# Side-chain replacements in a nanobody designed against a HicA-related protein

Target, a HicA-related toxin-antitoxin protein from Hyphomicrobiales: MPLPGEDAGAPVPMSSKRLEKMRTNPRNDWTIEDIVKVCRDLGMNCHRPSSGSHYTVSSGFLVGALTVPYKRPIKPVYIRQLVSLADAHVRASSGGAGE

Starting nanobody (VHH), the binder: EVQLVESGGGLVQPGGSLRLSCAASDYTSSDSDMGWYRQAPGKGREFVAAINSKGSTRYADSVKGRFTISRDNSKNTVYLQMNSLRAEDTAVYYCAAVEIGDGFKLYWGQGTQVTVSS

A model of the two together, with the target as the first chain:
Amino acid sequence: MPLPGEDAGAPVPMSSKRLEKMRTNPRNDWTIEDIVKVCRDLGMNCHRPSSGSHYTVSSGFLVGALTVPYKRPIKPVYIRQLVSLADAHVRASSGGAGE
Amino acid sequence: EVQLVESGGGLVQPGGSLRLSCAASDYTSSDSDMGWYRQAPGKGREFVAAINSKGSTRYADSVKGRFTISRDNSKNTVYLQMNSLRAEDTAVYYCAAVEIGDGFKLYWGQGTQVTVSS
């Protein structure tokens, strides 16, 4: 008998509790590790260049990318930018309905 | 407001080539990303290629090795060279630009039709 969770065959839905906390409180003490975890949860690309103090956050479904300095705490403007990109990413990846 | 004007679409046979151009006007950000999406009939809009202001590129797996994106920053113009075209490349191709400020905002052109048919 297959296990109940394995019958679903799908990973956790493309959502992130951390992203929702970021949306409601972008001024919290957010770190680059928080951003990396959001990206992993949602299937976004998060890449550190070989040199420098920035991460690049992008989506395989979208044209744009964000450059985020990793100095703690991450300034609220970057958290808001991340939330906006993540929302666009989820919409683009969830079936391509074009709405 | 940013305006994007695509050109270069048309009808081409399988295996042929086409070069799309997109000029951006009223663009106020030098750190902008530009790129291309496409939409085939009955399907959602699909990412094709992107290029940043420094020339770094990304491609959808379905077009890697066949399509090349490039840009001329002095003209705020992006190009898509499409080689080895296939019937499944038939779509309306949309230029896109990203403006990043307090959020992440996408701008779209009106699109140019590419039809690959024997």
């Amino acid at each position: 008998m297959p296990l109940p969770g394995e019958d679903a065959g799908a990973p956790v839905p493309m959502s992130s509790k951390r992203l929702e906390k970021m949306r409601t409180n972008p001024r919290n003490d957010w770190t680059i590790e928080d951003i990396v975890k959001v990206c992993r949860d949602l299937g976004m690309n998060c890449h550190r260049p070989s040199s420098g103090s920035h991460y690049t956050v992008s989506s395989g479904f979208l044209v744009g990318a964000l450059t985020v300095p990793y100095k703690r705490p991450i300034k609220p403007v970057y958290i808001r930018q991340l939330v906006s990109l993540a929302d666009a990413h989820v919409r683009a990846s969830s079936g391509g309905a074009g709405e | 407001e940013v305006q994007l004007v695509e050109s270069g679409g048309g009808l081409v046979q399988p295996g042929g080539s086409l070069r799309l151009s997109c000029a951006a006007s009223d663009y106020t950000s030098s750190d902008s990303d530009m790129g291309w999406y496409r939409q085939a009939p009955g399907k959602g809009r699909e990412f094709v290629a992107a290029i940043n202001s420094k020339g770094s590129t990304r491609y959808a797996d379905s077009v890697k090795g066949r399509f090349t994106i490039s840009r001329d920053n002095s003209k705020n113009t992006v190009y898509l060279q499409m080689n080895s075209l296939r019937a499944e490349d038939t779509a309306v191709y949309y230029c896109a630009a990203v403006e990043i400020g307090d959020g992440f905002k996408l701008y779209w052109g009106q699109g140019t039709q590419v039809t690959v048919s024997s």

The target site comprised a loop from Ser59 to Ala65, the flanking strand residues Ser58 and Leu66, a helical face including Gln81, Ser84, Leu85 and Ala88, and part of the C-terminal tail. Both chains were numbered sequentially, without an antibody numbering scheme. All structures and binding effects were computed, not measured. Each step was compared with the best design so far, termed the reference.

## Step 1: V98A/F104D

The V98A/F104D variant was predicted to have far lower affinity and was discarded. In the binder's CDR3, Val98 had rested on target Val63 and Gly64, and Phe104 on Gly64, Leu66, Ser84 and Leu85. No reliable complex emerged, plausibly because the replacements removed nonpolar bulk and brought a charge to a largely hydrophobic surface.

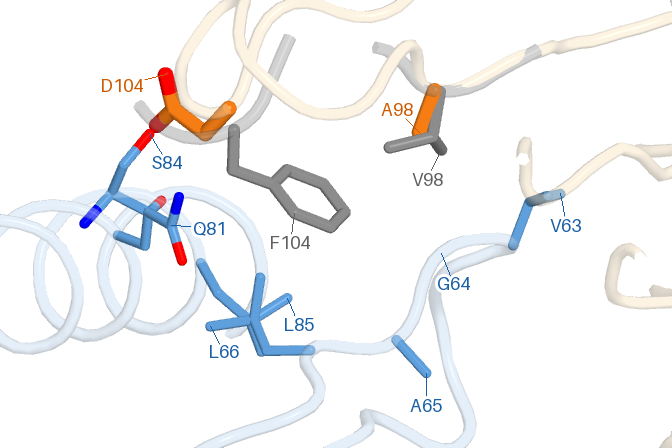
V98A/F104D overlaid on the earlier pose near target Val63, Leu66 and Leu85, with old side chains gray, new ones orange and target residues blue. Here and below, any dashes link polar atoms that lie close in one sampled model; the text follows the consensus of the predictions, so the two can differ.

## Step 2: F104Y

The F104Y binder was predicted to grip the target far more tightly and became the reference. The pose shifted: the ring kept target Leu85 but exchanged Gly64, Leu66 and Ser84 for Leu62 and Ala88. Binder Arg58 gained packing on target Ser58, while binder Asp102 lost its salt bridge to target Arg80. The tyrosine formed no hydrogen bond here, so the benefit may have come from the new seating.

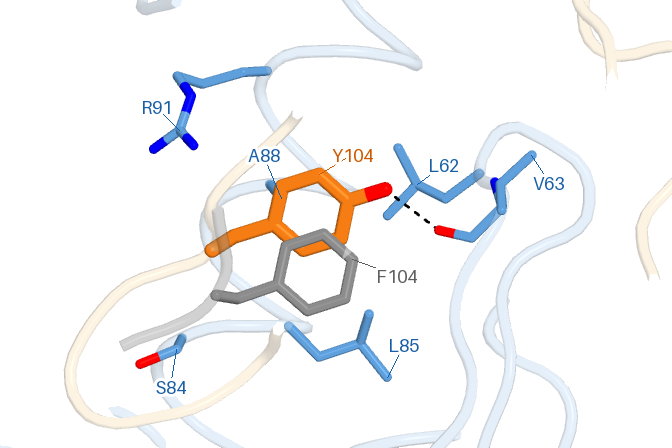
F104Y near target Leu62, Leu85 and Ala88, with the old binder overlaid on the new pose.

## Step 3: S53R/G101V

With S53R/G101V in place, modelled binding was about the same, and the reference was retained. CDR2 position 53 made no lasting target contact as either residue. In CDR3, Gly101 had hydrogen-bonded through its backbone to target Ser84, whereas Val101 only grazed Gln81. Binder Asp102 also lost a backbone bond to Ser84, but Tyr104 gained one, perhaps compensating.

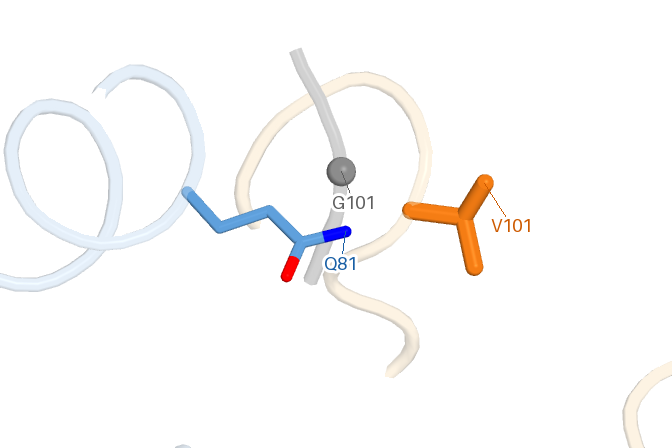
G101V beside target Gln81.

## Step 4: R58Q

On testing R58Q, predicted binding dropped, and the replacement was rejected. Binder Arg58, in CDR2, had lain against target Ser58 and hydrogen-bonded to the backbone of Ser59 and Leu62. Gln58 held no steady contact, and the pose shifted, restoring the Asp102 salt bridge but pulling framework Phe47 off target Leu62 and Val63. Glutamine probably lacked the reach and multiple donors that let arginine engage the loop's carbonyls.

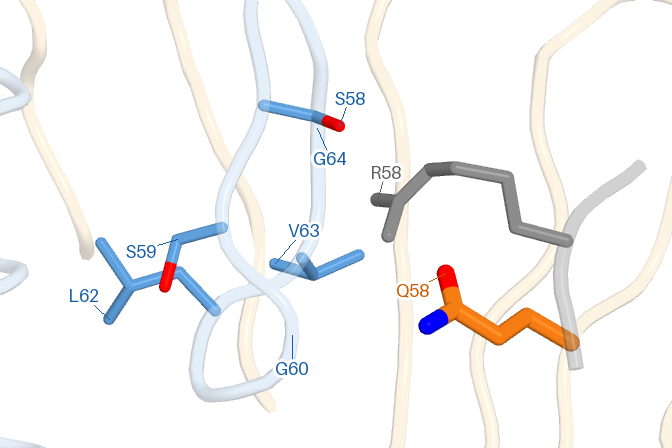
R58Q near target Ser58, Ser59 and Leu62.

## Step 5: D33Y/L106I

D33Y/L106I was predicted to be highly detrimental to binding and was dropped. Binder Asp33, in CDR1, had contacted target Gly64 and hydrogen-bonded to the Ala65 backbone. Tyr33 lay against both residues without that bond. CDR3 position 106 had no steady contact before or after, making the lost bond the likelier cause, although it was not tested alone.

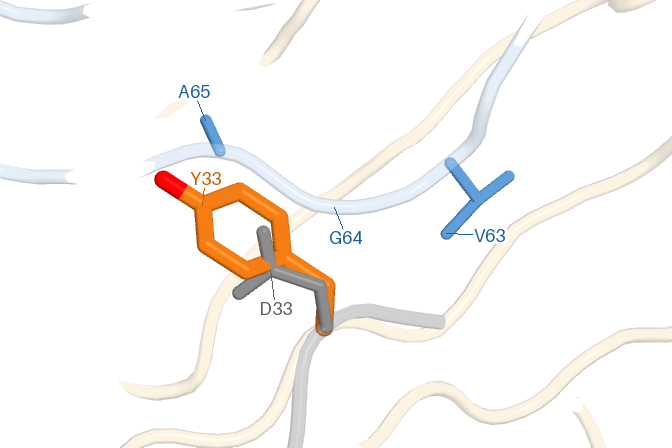
D33Y near target Val63, Gly64 and Ala65.

## Step 6: V98D/I100V

Following V98D/I100V, computed binding was sharply reduced, and the reference stood. Binder Val98 had covered target Val63 and Gly64, while Ile100 had spanned Gly64 to Leu66 and Gln81. The variant could not be placed with confidence. A carboxylate against Val63 and a shorter side chain at position 100 could each have undermined CDR3 packing.

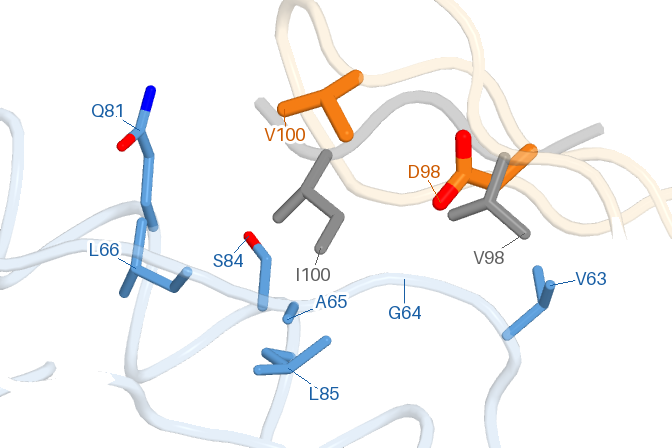
V98D/I100V near target Val63, Gly64, Leu66 and Gln81.

## Step 7: S32N/L106E

The S32N/L106E variant was predicted to enhance affinity and became the reference. CDR1 position 32 remained without steady contact, and Glu106 merely brushed target Val63. The clearer change was at binder Tyr104, which now packed on target Gly64 and hydrogen-bonded to its backbone. The effect may thus have been indirect, and neither replacement could be credited alone.

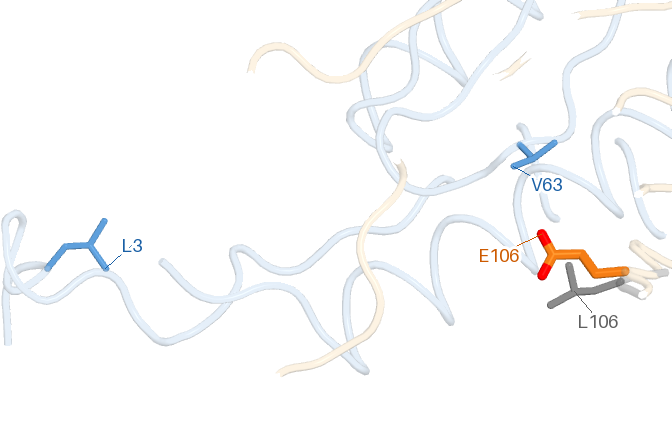
L106E near target Leu3 and Val63.

## Step 8: Y104H

The Y104H binder was expected to hold the target less tightly and was not kept. His104 retained the helix, touching target Ser84, Leu85 and Ala88, but lost the tyrosine's contacts with Leu62 and Gly64, including the hydrogen bond. The smaller ring appeared unable to bridge helix and loop.

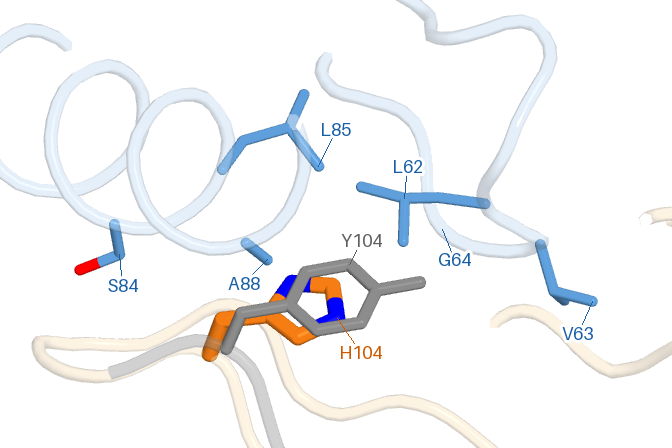
Y104H among target Leu62, Gly64, Ser84, Leu85 and Ala88.

## Step 9: D33E/Y104F

With D33E/Y104F, predicted binding was much weaker than for the reference, which was retained. No dependable pose was found. Binder Asp33 and Tyr104 had bonded to the target backbone at Ala65 and Gly64, respectively. Lengthening the acid and removing the hydroxyl may have disturbed both anchors. Phe104 had supported a pose in the starting design, so its presence alone seemed an incomplete explanation.

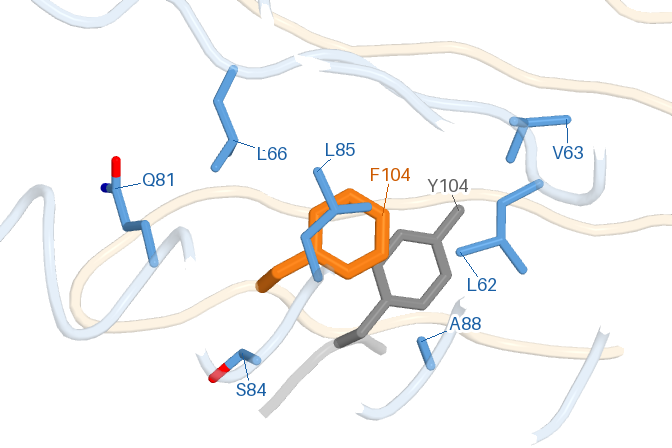
Y104F, from D33E/Y104F, near target Leu62, Leu85 and Ala88.

## Step 10: A96V/G101V

When A96V/G101V was tried, modelled binding rose, and both replacements were carried forward. At the base of CDR3, Ala96 had scarcely reached target Val63, whereas the larger Val96 packed against it. Val101 again gave up the backbone bond to target Ser84 and only skimmed Gln81. Better nonpolar cover of Val63 was a plausible cause, though A96V was not isolated.

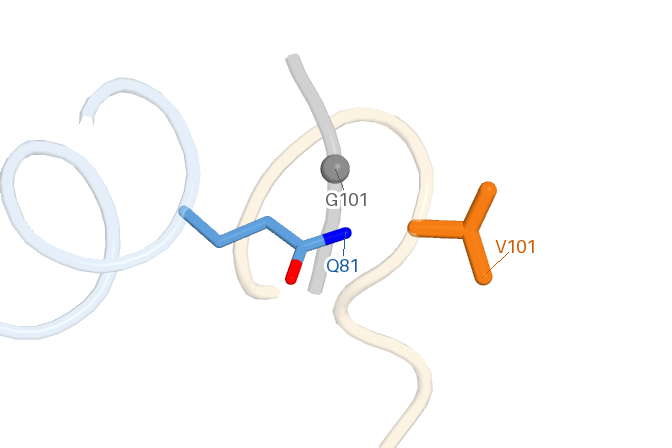
G101V, from A96V/G101V, beside target Gln81.

## Step 11: R58N/Y104F

R58N/Y104F was predicted to be strongly unfavorable for binding and was set aside. Binder Asn58 kept none of the arginine's hydrogen bonds to the backbone of target Ser59, Leu62 and Val63. Phe104 still contacted target Leu62, Ser84, Leu85 and Ala88, but lost Gly64 and the hydrogen bonds made by Tyr104. Ring packing apparently could not offset these combined losses.

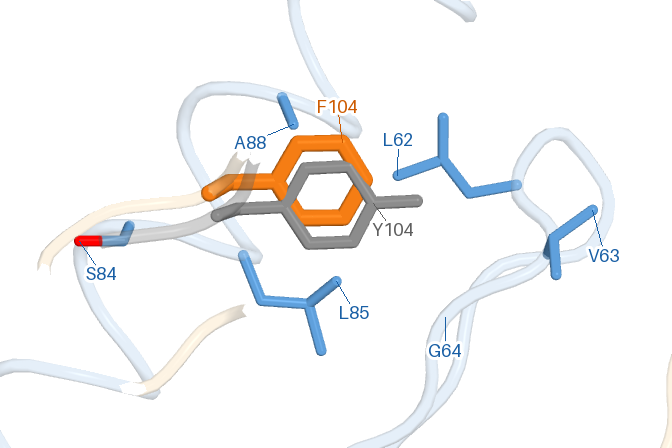
Y104F, from R58N/Y104F, near target Leu62, Gly64 and Leu85.

## Step 12: G35R/Y104A

After G35R/Y104A, predicted binding was greatly diminished, leaving the reference unchanged. Binder Gly35, in CDR1, had lightly touched target Val63, and Tyr104 had bridged loop and helix. The variant had no credible pose. Arginine may have crowded Val63, while alanine removed the bridging ring.

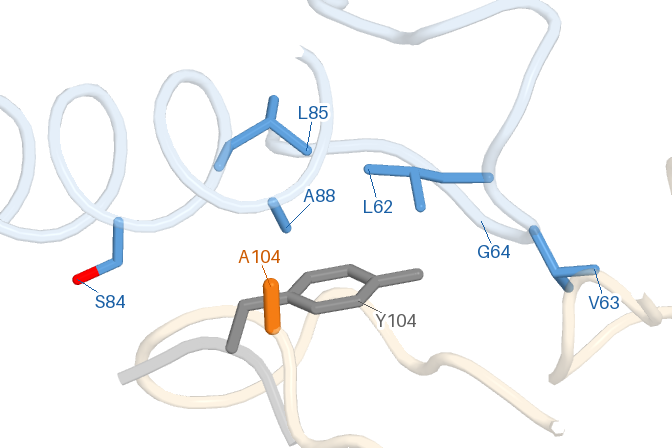
Y104A, from G35R/Y104A, near target Leu62, Gly64, Leu85 and Ala88.

## Step 13: V101Q/Y104Q

The V101Q/Y104Q variant showed a large predicted loss of affinity and was rejected. Binder Gln101, like valine, only grazed target Gln81. Gln104 touched target Ser84 and Leu85 but not Leu62, Gly64 or Ala88, and binder Ile100 lost target Leu66. A flexible amide was probably a poor substitute for the broad aromatic surface.

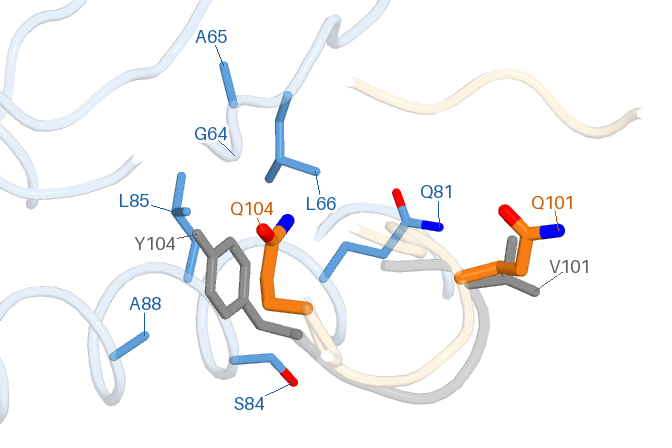
V101Q/Y104Q near target Leu66, Gln81, Ser84 and Leu85.

## Step 14: R58Y/Y104Q

The R58Y/Y104Q binder was predicted to grip far less tightly and was discarded. Its placement on the target was uncertain. Both Arg58 and Tyr104 of the binder had hydrogen-bonded to the target loop, and replacing them together presumably left too little to fix the orientation.

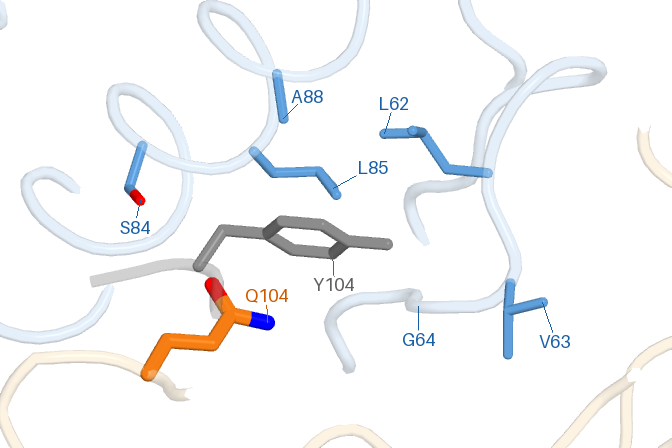
Y104Q, from R58Y/Y104Q, overlaid on the earlier pose near target Leu62, Gly64 and Leu85.

## Step 15: V101D/E106I

With V101D/E106I in place, computed binding was weaker, and the reference was kept. Binder Asp101 only brushed target Gln81 and Ser84, and Ile106 lost the glutamate's light contact with Leu62 and Val63. Binder Ile100 gained packing on target Gly64 and Ala65, but Tyr104 lost its packing and hydrogen bond at Gly64. This mirrored step 7, suggesting, without isolating, a supporting role for Glu106.

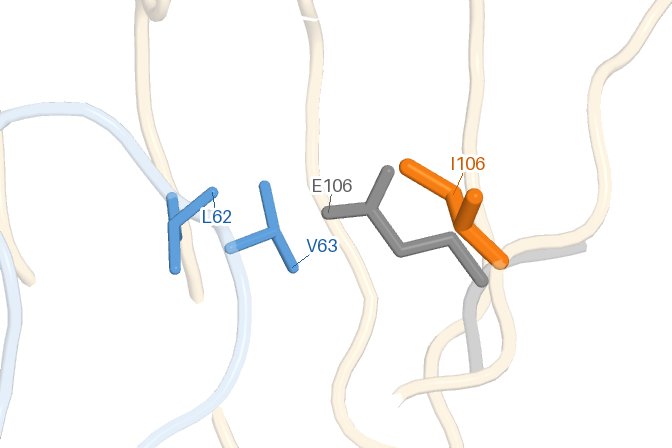
E106I, from V101D/E106I, near target Leu62 and Val63.

## Step 16: A50I/Y104T

On testing A50I/Y104T, predicted binding fell steeply, and neither replacement was retained. No trustworthy complex was obtained. Binder Ala50, in CDR2, had already packed on target Val63, so isoleucine may have been too large. Threonine at position 104 offered a hydroxyl but probably lacked the tyrosine's reach between loop and helix.

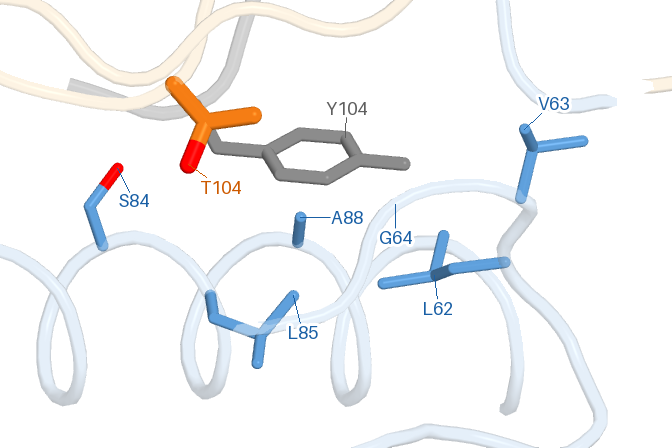
Y104T, from A50I/Y104T, overlaid on the earlier pose near target Leu62, Gly64 and Leu85.

## Step 17: R58W/V96A

R58W/V96A was predicted to be very damaging to binding and was rejected. Binder Trp58 lay on target Ser58 and Ala65 but made none of the arginine's hydrogen bonds, and Ala96 reverted to marginal contact with target Val63. Aromatic bulk seemingly could not make up for the lost bonds and thinner packing.

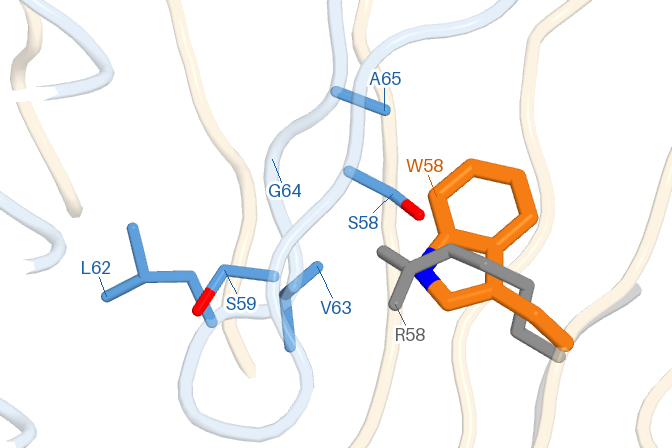
R58W, from R58W/V96A, near target Ser58, Ser59, Leu62 and Ala65.

## Final design

The best design came from step 10 and carried S32N/A96V/G101V/F104Y/L106E. It was predicted to bind far better than the starting nanobody, with a confidently modelled interface.

Final sequence: EVQLVESGGGLVQPGGSLRLSCAASDYTSSDNDMGWYRQAPGKGREFVAAINSKGSTRYADSVKGRFTISRDNSKNTVYLQMNSLRAEDTAVYYCVAVEIVDGYKEYWGQGTQVTVSS

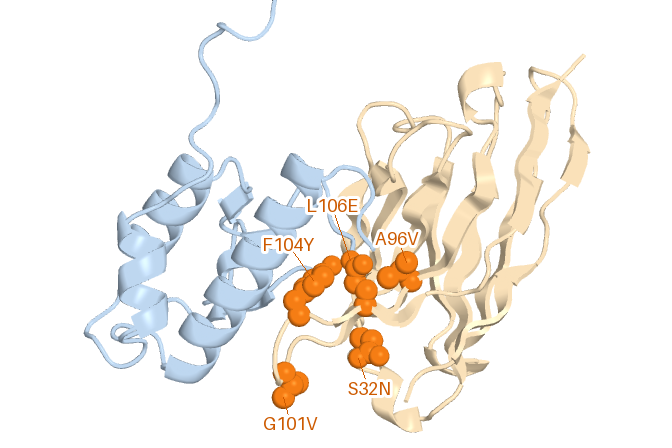
The final complex, with the target pale blue, the binder pale orange and side chains that differ from the start shown as orange spheres.

## What the predictions favored

The predictions favored a binder that enclosed target Val63 in nonpolar side chains: framework Tyr37 and Phe47, a small Ala50, and valines at 96 and 98. Binder Ile100 extended the packing to target Leu66 and Gln81. Tyrosine was preferred at binder position 104, where its ring joined target Leu62 to the helix at Ser84, Leu85 and Ala88, and its hydroxyl reached Gly64.

The target loop's backbone called for well-placed hydrogen-bonding partners: binder Arg58 for Ser59, Leu62 and Val63, Tyr37 for Val63, and Asp33 for Ala65. Peripheral binder positions 32, 53 and 101 appeared more permissive, while Glu106 may have helped indirectly.

The clearest changes to avoid were loss of binder Arg58 or Tyr104, each supported by a single replacement. Variants that altered Asp33, shrank or charged Val98, shortened Ile100, or enlarged Gly35 or Ala50 were also disfavored, although these were only tested alongside another replacement.